Client: The site on my target, a DUF503 domain-containing protein from Desulfuromonadia, mixes many acidic side chains with a few arginines and hydrophobic residues, across helix and strand. How should a nanobody meet that chemistry?

The target is: MIVGTARFDLRLHGVQSLKQKRSVIQRLLHQLRTSCPVSVAEVGHNDLLQRSLIGACIVSTSEELIDSVLRRLETKIETSGSVEMIDSETELIHYGELLH

The starting nanobody is: EVQLVESGGGLVQAGGSLRLSCAASGSTLSGLRSRWYRQAPGKQRELVASINSKGRGIYVDSVKGRFTISRDNAENTLYLQMNSLKPEDTAVYYCWDLDPNNLDYDYWGQGTQVTVSS

The two are predicted to dock like this:
């Protein structure tokens, strides 16, 4: 079992209220969930109007599948035009086969 | 102060190639995310390509397969290899990087003109 994780550090240009931030972020999260087989949420910078940290995870037995999906997420965020990505980090976490 | 200076632009026939360079001076490239943007006359500046901290390139659909972004951290330089150029690629090309000392700020180059004739 392999768990892939990603964190995307974002700037939100022109956001001036918490309501506006929620609208931008919820739209982005919806787009990511509908296009990729991942769990996604805002996991940091929640109280900053013009920053957001988005976390994602996926489970598979295939490193190649996880890597492909996480690359597709990064590409979708980077080319969206609605947010500006400052940085991204990905990890693969391997678990043993036995559950005993 | 950090300055980004683009070079390698010019006039080229359609189907030709150019290699753009962006050298950082006064500091280093951040090593996080660097980008190339372009702006045609009367249009908004648009993303062309980016390179992440692991060195993987990301491209808009209009240039995918034709352009390649790369970064040489030892030479403190960002590159854009442009192949199979088309007249619609005509624009001023700008490099972009984060301020390595303050990630709330970023730096832009002055731009280099690329003109593709048919």
């Amino acid at each position: 079992m392999i768990v892939g994780t990603a964190r995307f550090d974002l700037r939100l240009h022109g956001v001036q209220s918490l309501k506006q931030k929620r609208s931008v972020i919820q739209r982005l999260l919806h787009q990511l969930r509908t296009s990729c087989p991942v769990s996604v949420a805002e996991v940091g910078h929640n109280d900053l109007l013009q920053r957001s940290l988005i976390g994602a995870c996926i489970v598979s037995t295939s490193e190649e599948l996880i890597d492909s999906v996480l690359r597709r997420l990064e590409t979708k965020i980077e080319t969206s035009g609605s947010v500006e990505m400052i940085d991204s980090e990905t990890e693969l976490i391997h678990y043993g086969e036995l559950l005993h | 102060e950090v300055q980004l200076v683009e070079s390698g632009g010019g006039l080229v026939q359609a189907g030709g190639s150019l290699r753009l360079s962006c050298a950082a001076s006064g500091s280093t490239l951040s090593g996080l995310r660097s980008r190339w943007y372009r702006q045609a006359p009367g249009k908004q500046r648009e993303l062309v390509a980016s390179i992440n901290s692991k060195g993987r390139g990301i491209y808009v659909d209009s240039v995918k397969g034709r352009f390649t972004i790369s970064r040489d951290n030892a030479e403190n330089t960002l590159y854009l290899q442009m192949n199979s150029l088309k007249p619609e690629d005509t624009a001023v090309y700008y490099c972009w990087d984060l301020d390595p000392n303050n990630l709330d700020y970023d730096y832009w180059g002055q731009g280099t003109q690329v003109t593709v004739s048919s």

Consultant: Every structure and binding effect here is computed, not measured. Numbering runs sequentially along each chain, with no antibody scheme. All edits are to the binder, and each variant is compared with the current lead, initially your starting sequence.

Client: In CDR3, L98 rests on target I86, and L103 makes a backbone hydrogen bond to target R11. Do you estimate that L98K/L103V strengthens, weakens or preserves binding?

Consultant: Preserves it, by this estimate. K98 bridges to target E84 but sits near R11's like charge, and V103 only grazes R11. Gains and losses may cancel.

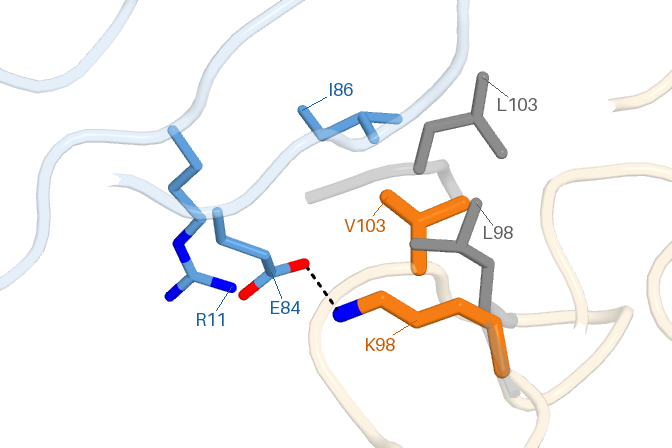
L98K/L103V near target R11, E84 and I86, with old side chains gray, new ones orange and target residues blue. Only one of the repeated predictions is pictured each time, with dashes for its possible hydrogen bonds; the text counts only contacts that most of the models share.

Client: S50 in CDR2 lies against target E78 and hydrogen-bonds to it. How would you describe the impact of S50R/L103Y?

Consultant: Strongly negative, most likely. No reliable binding arrangement emerges. Arginine complements glutamate in charge but may not fit a serine's space, though the tyrosine could also be responsible.

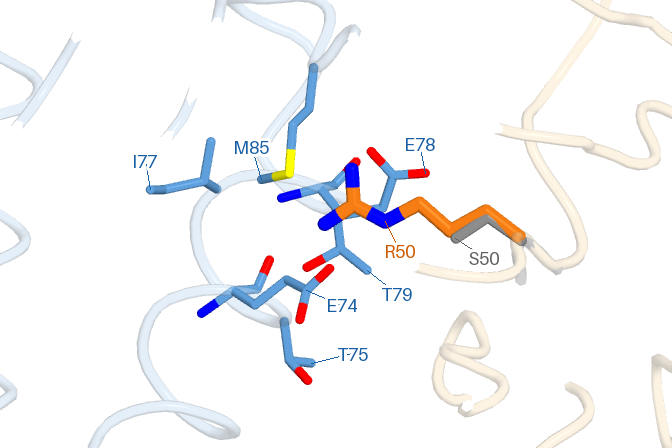
S50R, laid onto the earlier design's pose, near target E74, T75, E78 and M85.

Client: L32 in CDR1 skims target I86 and D87. R56 in CDR2 bridges to target E74 but presses against positive R71. Is binding impaired by L32Y/R56L?

Consultant: No, it's predicted to be preserved. Y32 settles against D87, and L56 keeps the R71 contact. Removing repulsion may offset the lost salt bridge.

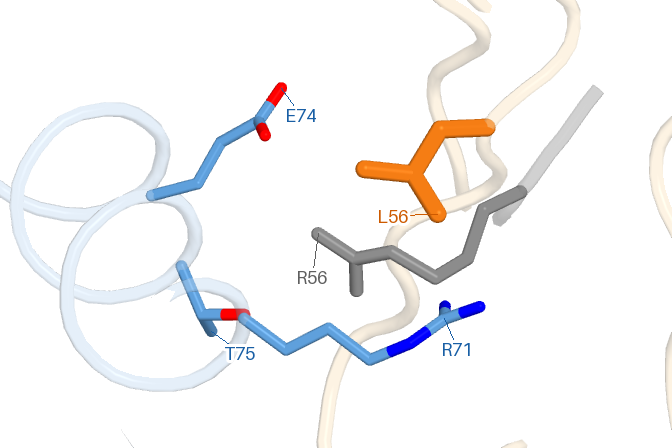
R56L near target R71, E74 and T75.

Client: In CDR3, Y105 brushes target R11, while D106 bridges to R11 close to negative target E84. Would Y105M/D106E bind any differently?

Consultant: Essentially no differently, as modelled. M105 has no lasting contact, and E106 loses the bridge while remaining near E84. That bridge seems dispensable.

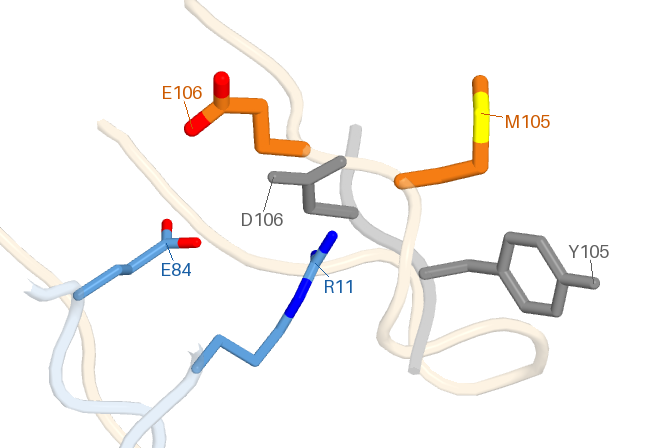
Y105M/D106E near target R11 and E84.

Client: In CDR2, S53 lightly touches target D87 and S88, and Y59 grazes target T79. Characterise the outcome of S53L/Y59A.

Consultant: Greatly impaired binding is predicted. L53 lies against D87, and A59 still grazes T79, so the contacts don't explain it. Perhaps leucine suits that acidic spot poorly, or the tyrosine supports the nanobody's fold.

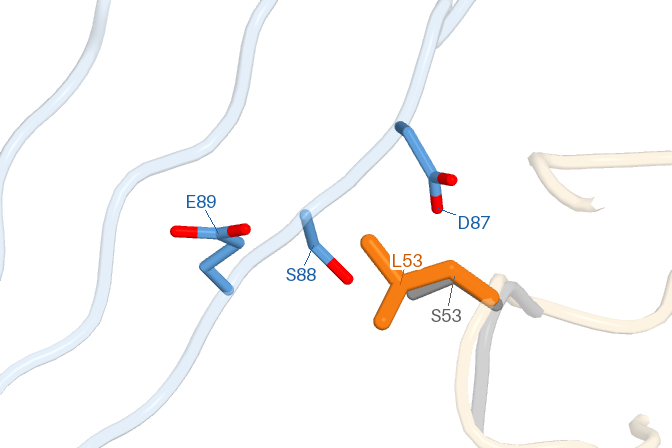
S53L near target D87, S88 and E89.

Client: What is your estimate for D106E alone, changing that partner of target R11?

Consultant: Binding is preserved, by this estimate. Again the bridge goes and the like charge near target E84 stays, so a longer acid appears to offer nothing.

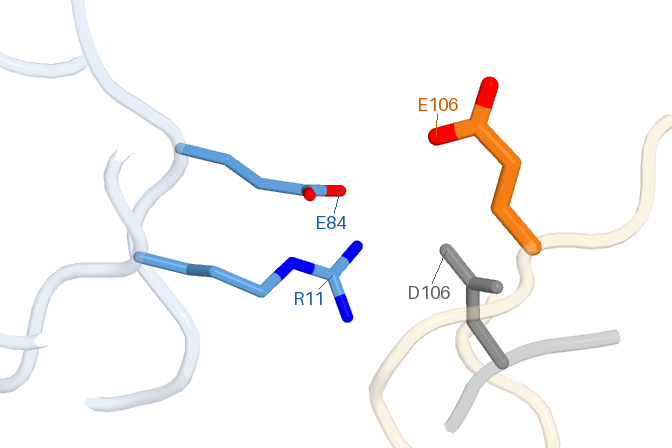
D106E near target R11 and E84.

Client: And the impact of Y105L, where the tyrosine brushes target R11?

Consultant: Negligible, most likely. Leucine touches R11 just as faintly, suggesting the ring contributes little.

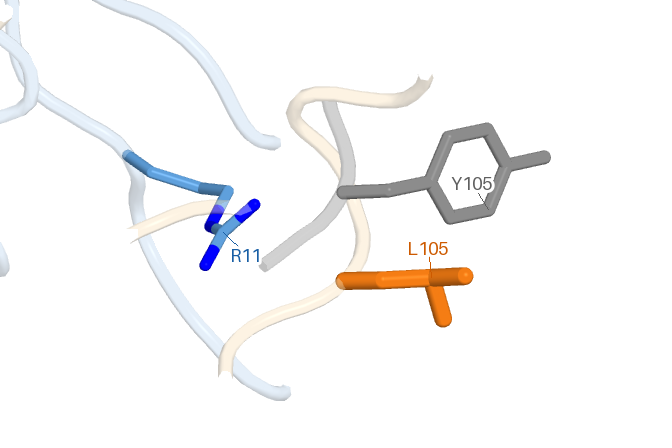
Y105L near target R11.

Client: Back to L32, skimming target I86 and D87, and R56, beside target E74 and R71. Is binding impaired by L32I/R56N?

Consultant: Not at all; it's predicted to be enhanced, and this becomes the current lead. I32 sits against D87, while N56 gives up the E74 bridge but touches and hydrogen-bonds to R71. Trading repulsion for a hydrogen bond plausibly helps, though neither edit is isolated.

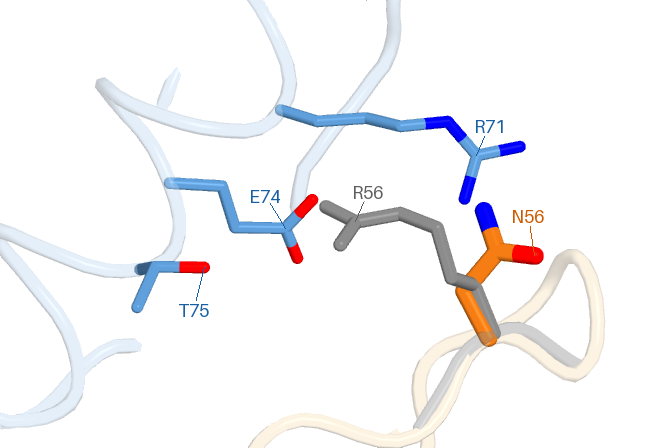
R56N near target R71, E74 and T75.

Client: R35 bridges to target E78 and E84 and hydrogen-bonds to the target's M85 backbone. N56 now holds target R71. Would R35F/N56Y bind any differently?

Consultant: Yes, far more weakly in the prediction, with no trustworthy pose. Phenylalanine can supply neither R35's charge nor its hydrogen bond, a likely cause, though Y56 may contribute.

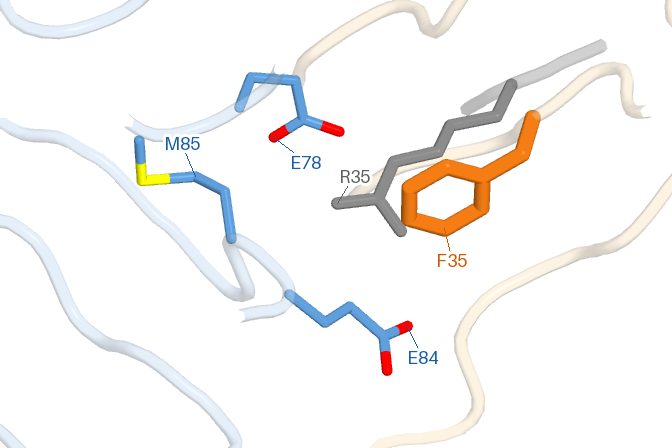
R35F near target E78, E84 and M85.

Client: I58 in CDR2 lies across target E74, T75 and E78, and D104 in CDR3 bridges to target R51. Characterise I58T/D104N.

Consultant: Impaired binding, as computed. T58 loses E74, and N104 only skims target R11 and R51. Either reduced helix coverage or the missing salt bridge could account for it.

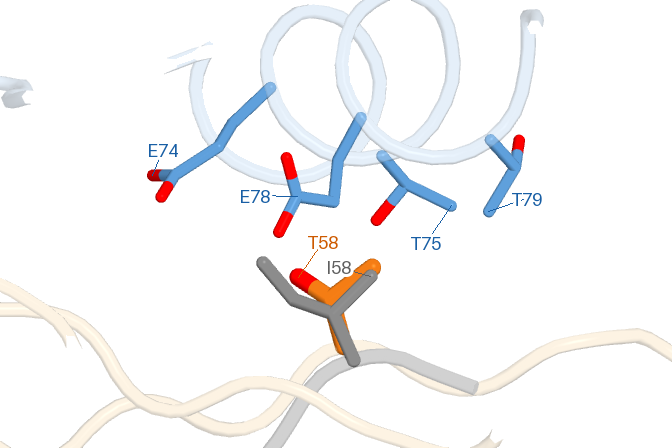
I58T near target E74, T75, E78 and T79.

Client: I32 sits against target D87. Does I32F strengthen, weaken or preserve binding?

Consultant: Weakens, by this estimate. F32 still meets D87, but contacts shift elsewhere: some hydrogen bonds appear, while binder R35 loses its bridge to target E84 and binder K54 a hydrogen bond to target T90. Tyrosine was tolerated alongside R56L, so ring size alone is an unconvincing explanation.

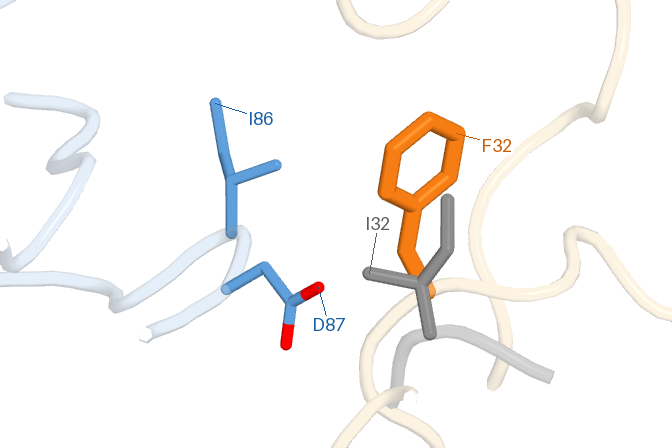
I32F near target I86 and D87.

Client: D99 in CDR3 has no persistent target contact, and Y105 brushes target R11. What is the impact of D99P/Y105D?

Consultant: Negative, most likely. Neither new residue holds the target, so contacts say little. Proline might distort the loop, or another acid might be unwelcome near this acidic surface.

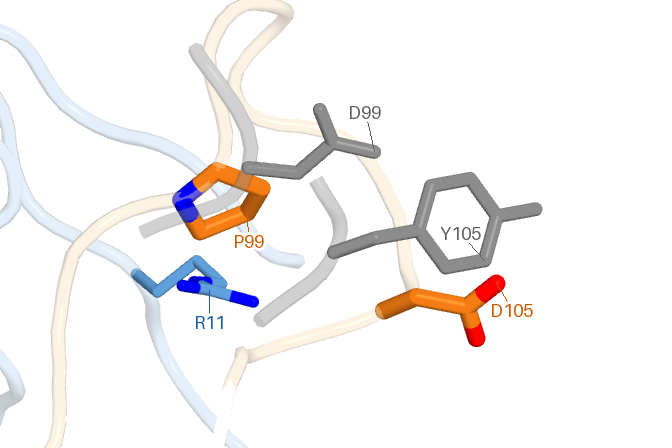
D99P/Y105D near target R11.

Client: Is binding impaired by R35K, given the arginine's ties to target E78, E84 and M85?

Consultant: Not at all; the prediction is enhanced binding, making this the current lead. K35 keeps the E78 bridge and M85 backbone bond but lets go of E84. Binder R33 now meets target I86, binder V60 meets target T79, and binder L103 leaves I86. The smaller cation may let the surfaces settle together better.

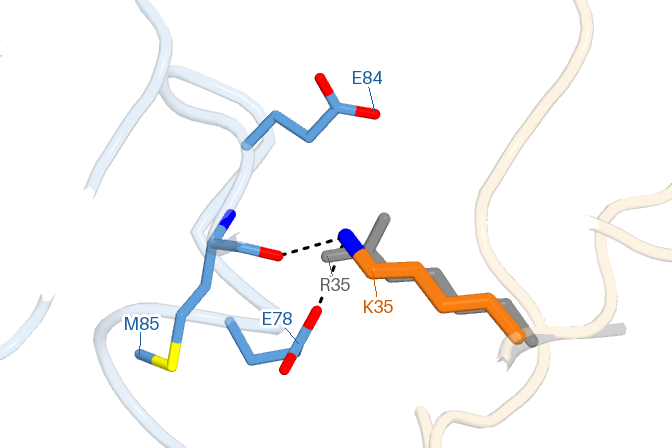
R35K near target E78, E84 and M85.

Client: S50 hydrogen-bonds to target E78. Would S50N bind any differently?

Consultant: Yes, much more weakly, as modelled. N50 keeps that bond and presses against E78, and binder K35 reaches target E84, but binder V60 loses target T79. The contacts hardly explain so large a drop; I suspect there is room only for something small.

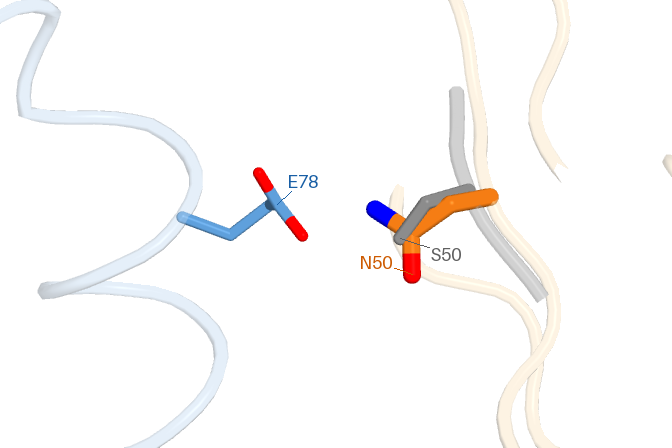
S50N near target E78.

Client: Characterise I58P, at the isoleucine spanning target E74, T75 and E78.

Consultant: Severely impaired binding is expected. Like threonine, proline keeps T75 and E78 but misses E74, and binder V60 comes off target T79. Proline may also disturb the binder's backbone.

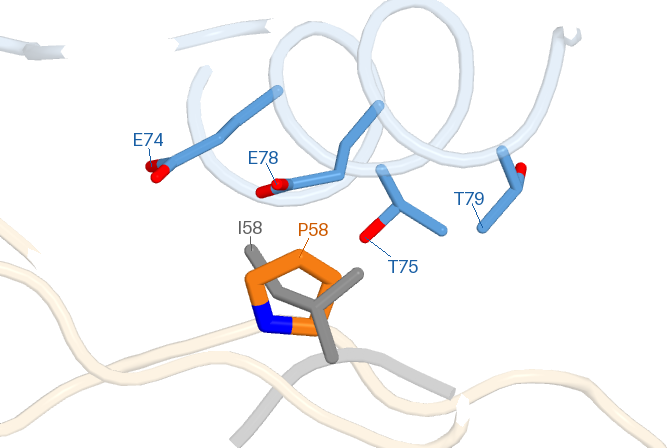
I58P near target E74, T75, E78 and T79.

Client: What about I58P/Y105L, changing both that helix contact and the tyrosine brushing target R11?

Consultant: It greatly weakens binding, by this estimate. The same helix contacts vanish, and L105 still only grazes R11. Given the single edits, proline is the probable cause.

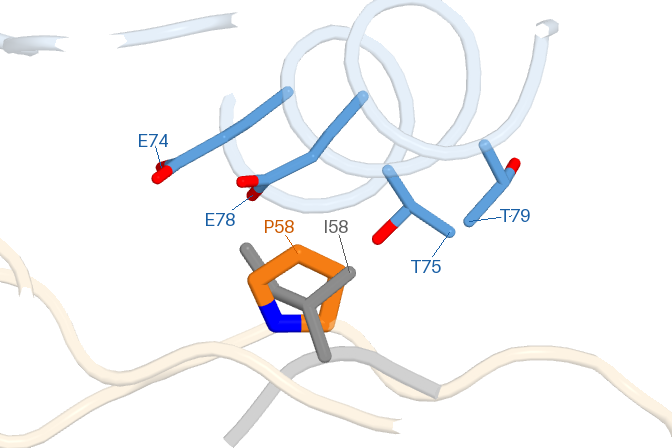
I58P near target E74, T75, E78 and T79.

Client: S53 grazes target S88, and D106 bridges to target R11 beside E84. How would you describe the impact of S53N/D106N?

Consultant: Positive, most likely, so this becomes the current lead. N53 hydrogen-bonds to target E89, and N106 to R11. Binder W96 now meets E84, and the binder's Y105 backbone bonds to R11. A neutral amide plausibly keeps R11 engaged without repelling E84, though the credit can't be divided between the edits.

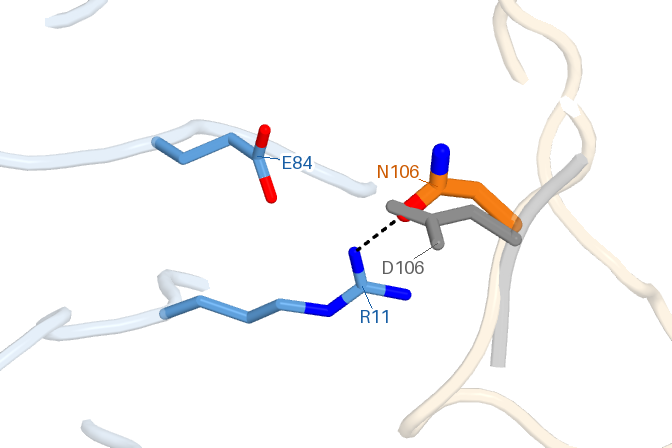
D106N near target R11 and E84.

Client: Which design comes out best overall?

Consultant: That one, carrying L32I/R35K/S53N/R56N/D106N. It is predicted to bind far better than the start, with a confidently modelled interface.

Its sequence is: EVQLVESGGGLVQAGGSLRLSCAASGSTLSGIRSKWYRQAPGKQRELVASINNKGNGIYVDSVKGRFTISRDNAENTLYLQMNSLKPEDTAVYYCWDLDPNNLDYNYWGQGTQVTVSS

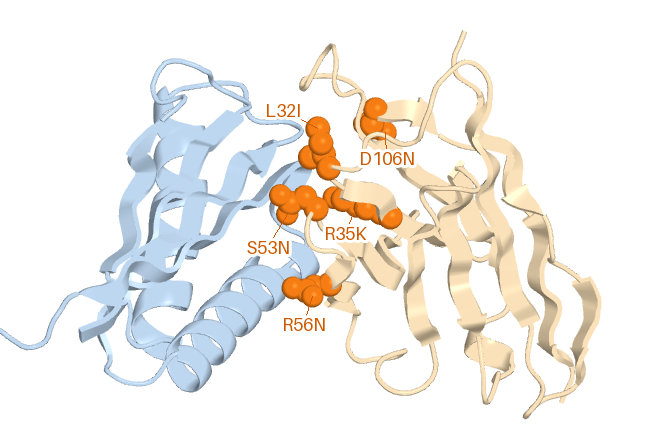
The final complex, with the target pale blue, the binder pale orange and side chains that differ from the start as orange spheres.

Client: So what does this target want from a binder?

Consultant: The predictions favor positive charge facing the acidic helix: binder R33 bridging target E74 and E78, and K35 holding E78 and the M85 backbone. Beside them, they favor a small serine at binder position 50 and isoleucine at 58 to cover the helix.

Along the target's strands, they favor binder I32 against D87, W96 and L98 against I86, and polar N53 and K54 bonding to E89 and T90. Binder D104 keeps its bridge to target R51. Where the target mixes charges, near binder positions 56 and 106, neutral asparagines appear preferable, although each arrived with another edit.

The predictions argue against enlarging binder position 50, proline at 58 and phenylalanine at 32. Less certainly, they discourage removing the charge at 35 or putting leucine at 53. An added salt bridge alone is no assurance of better predicted binding.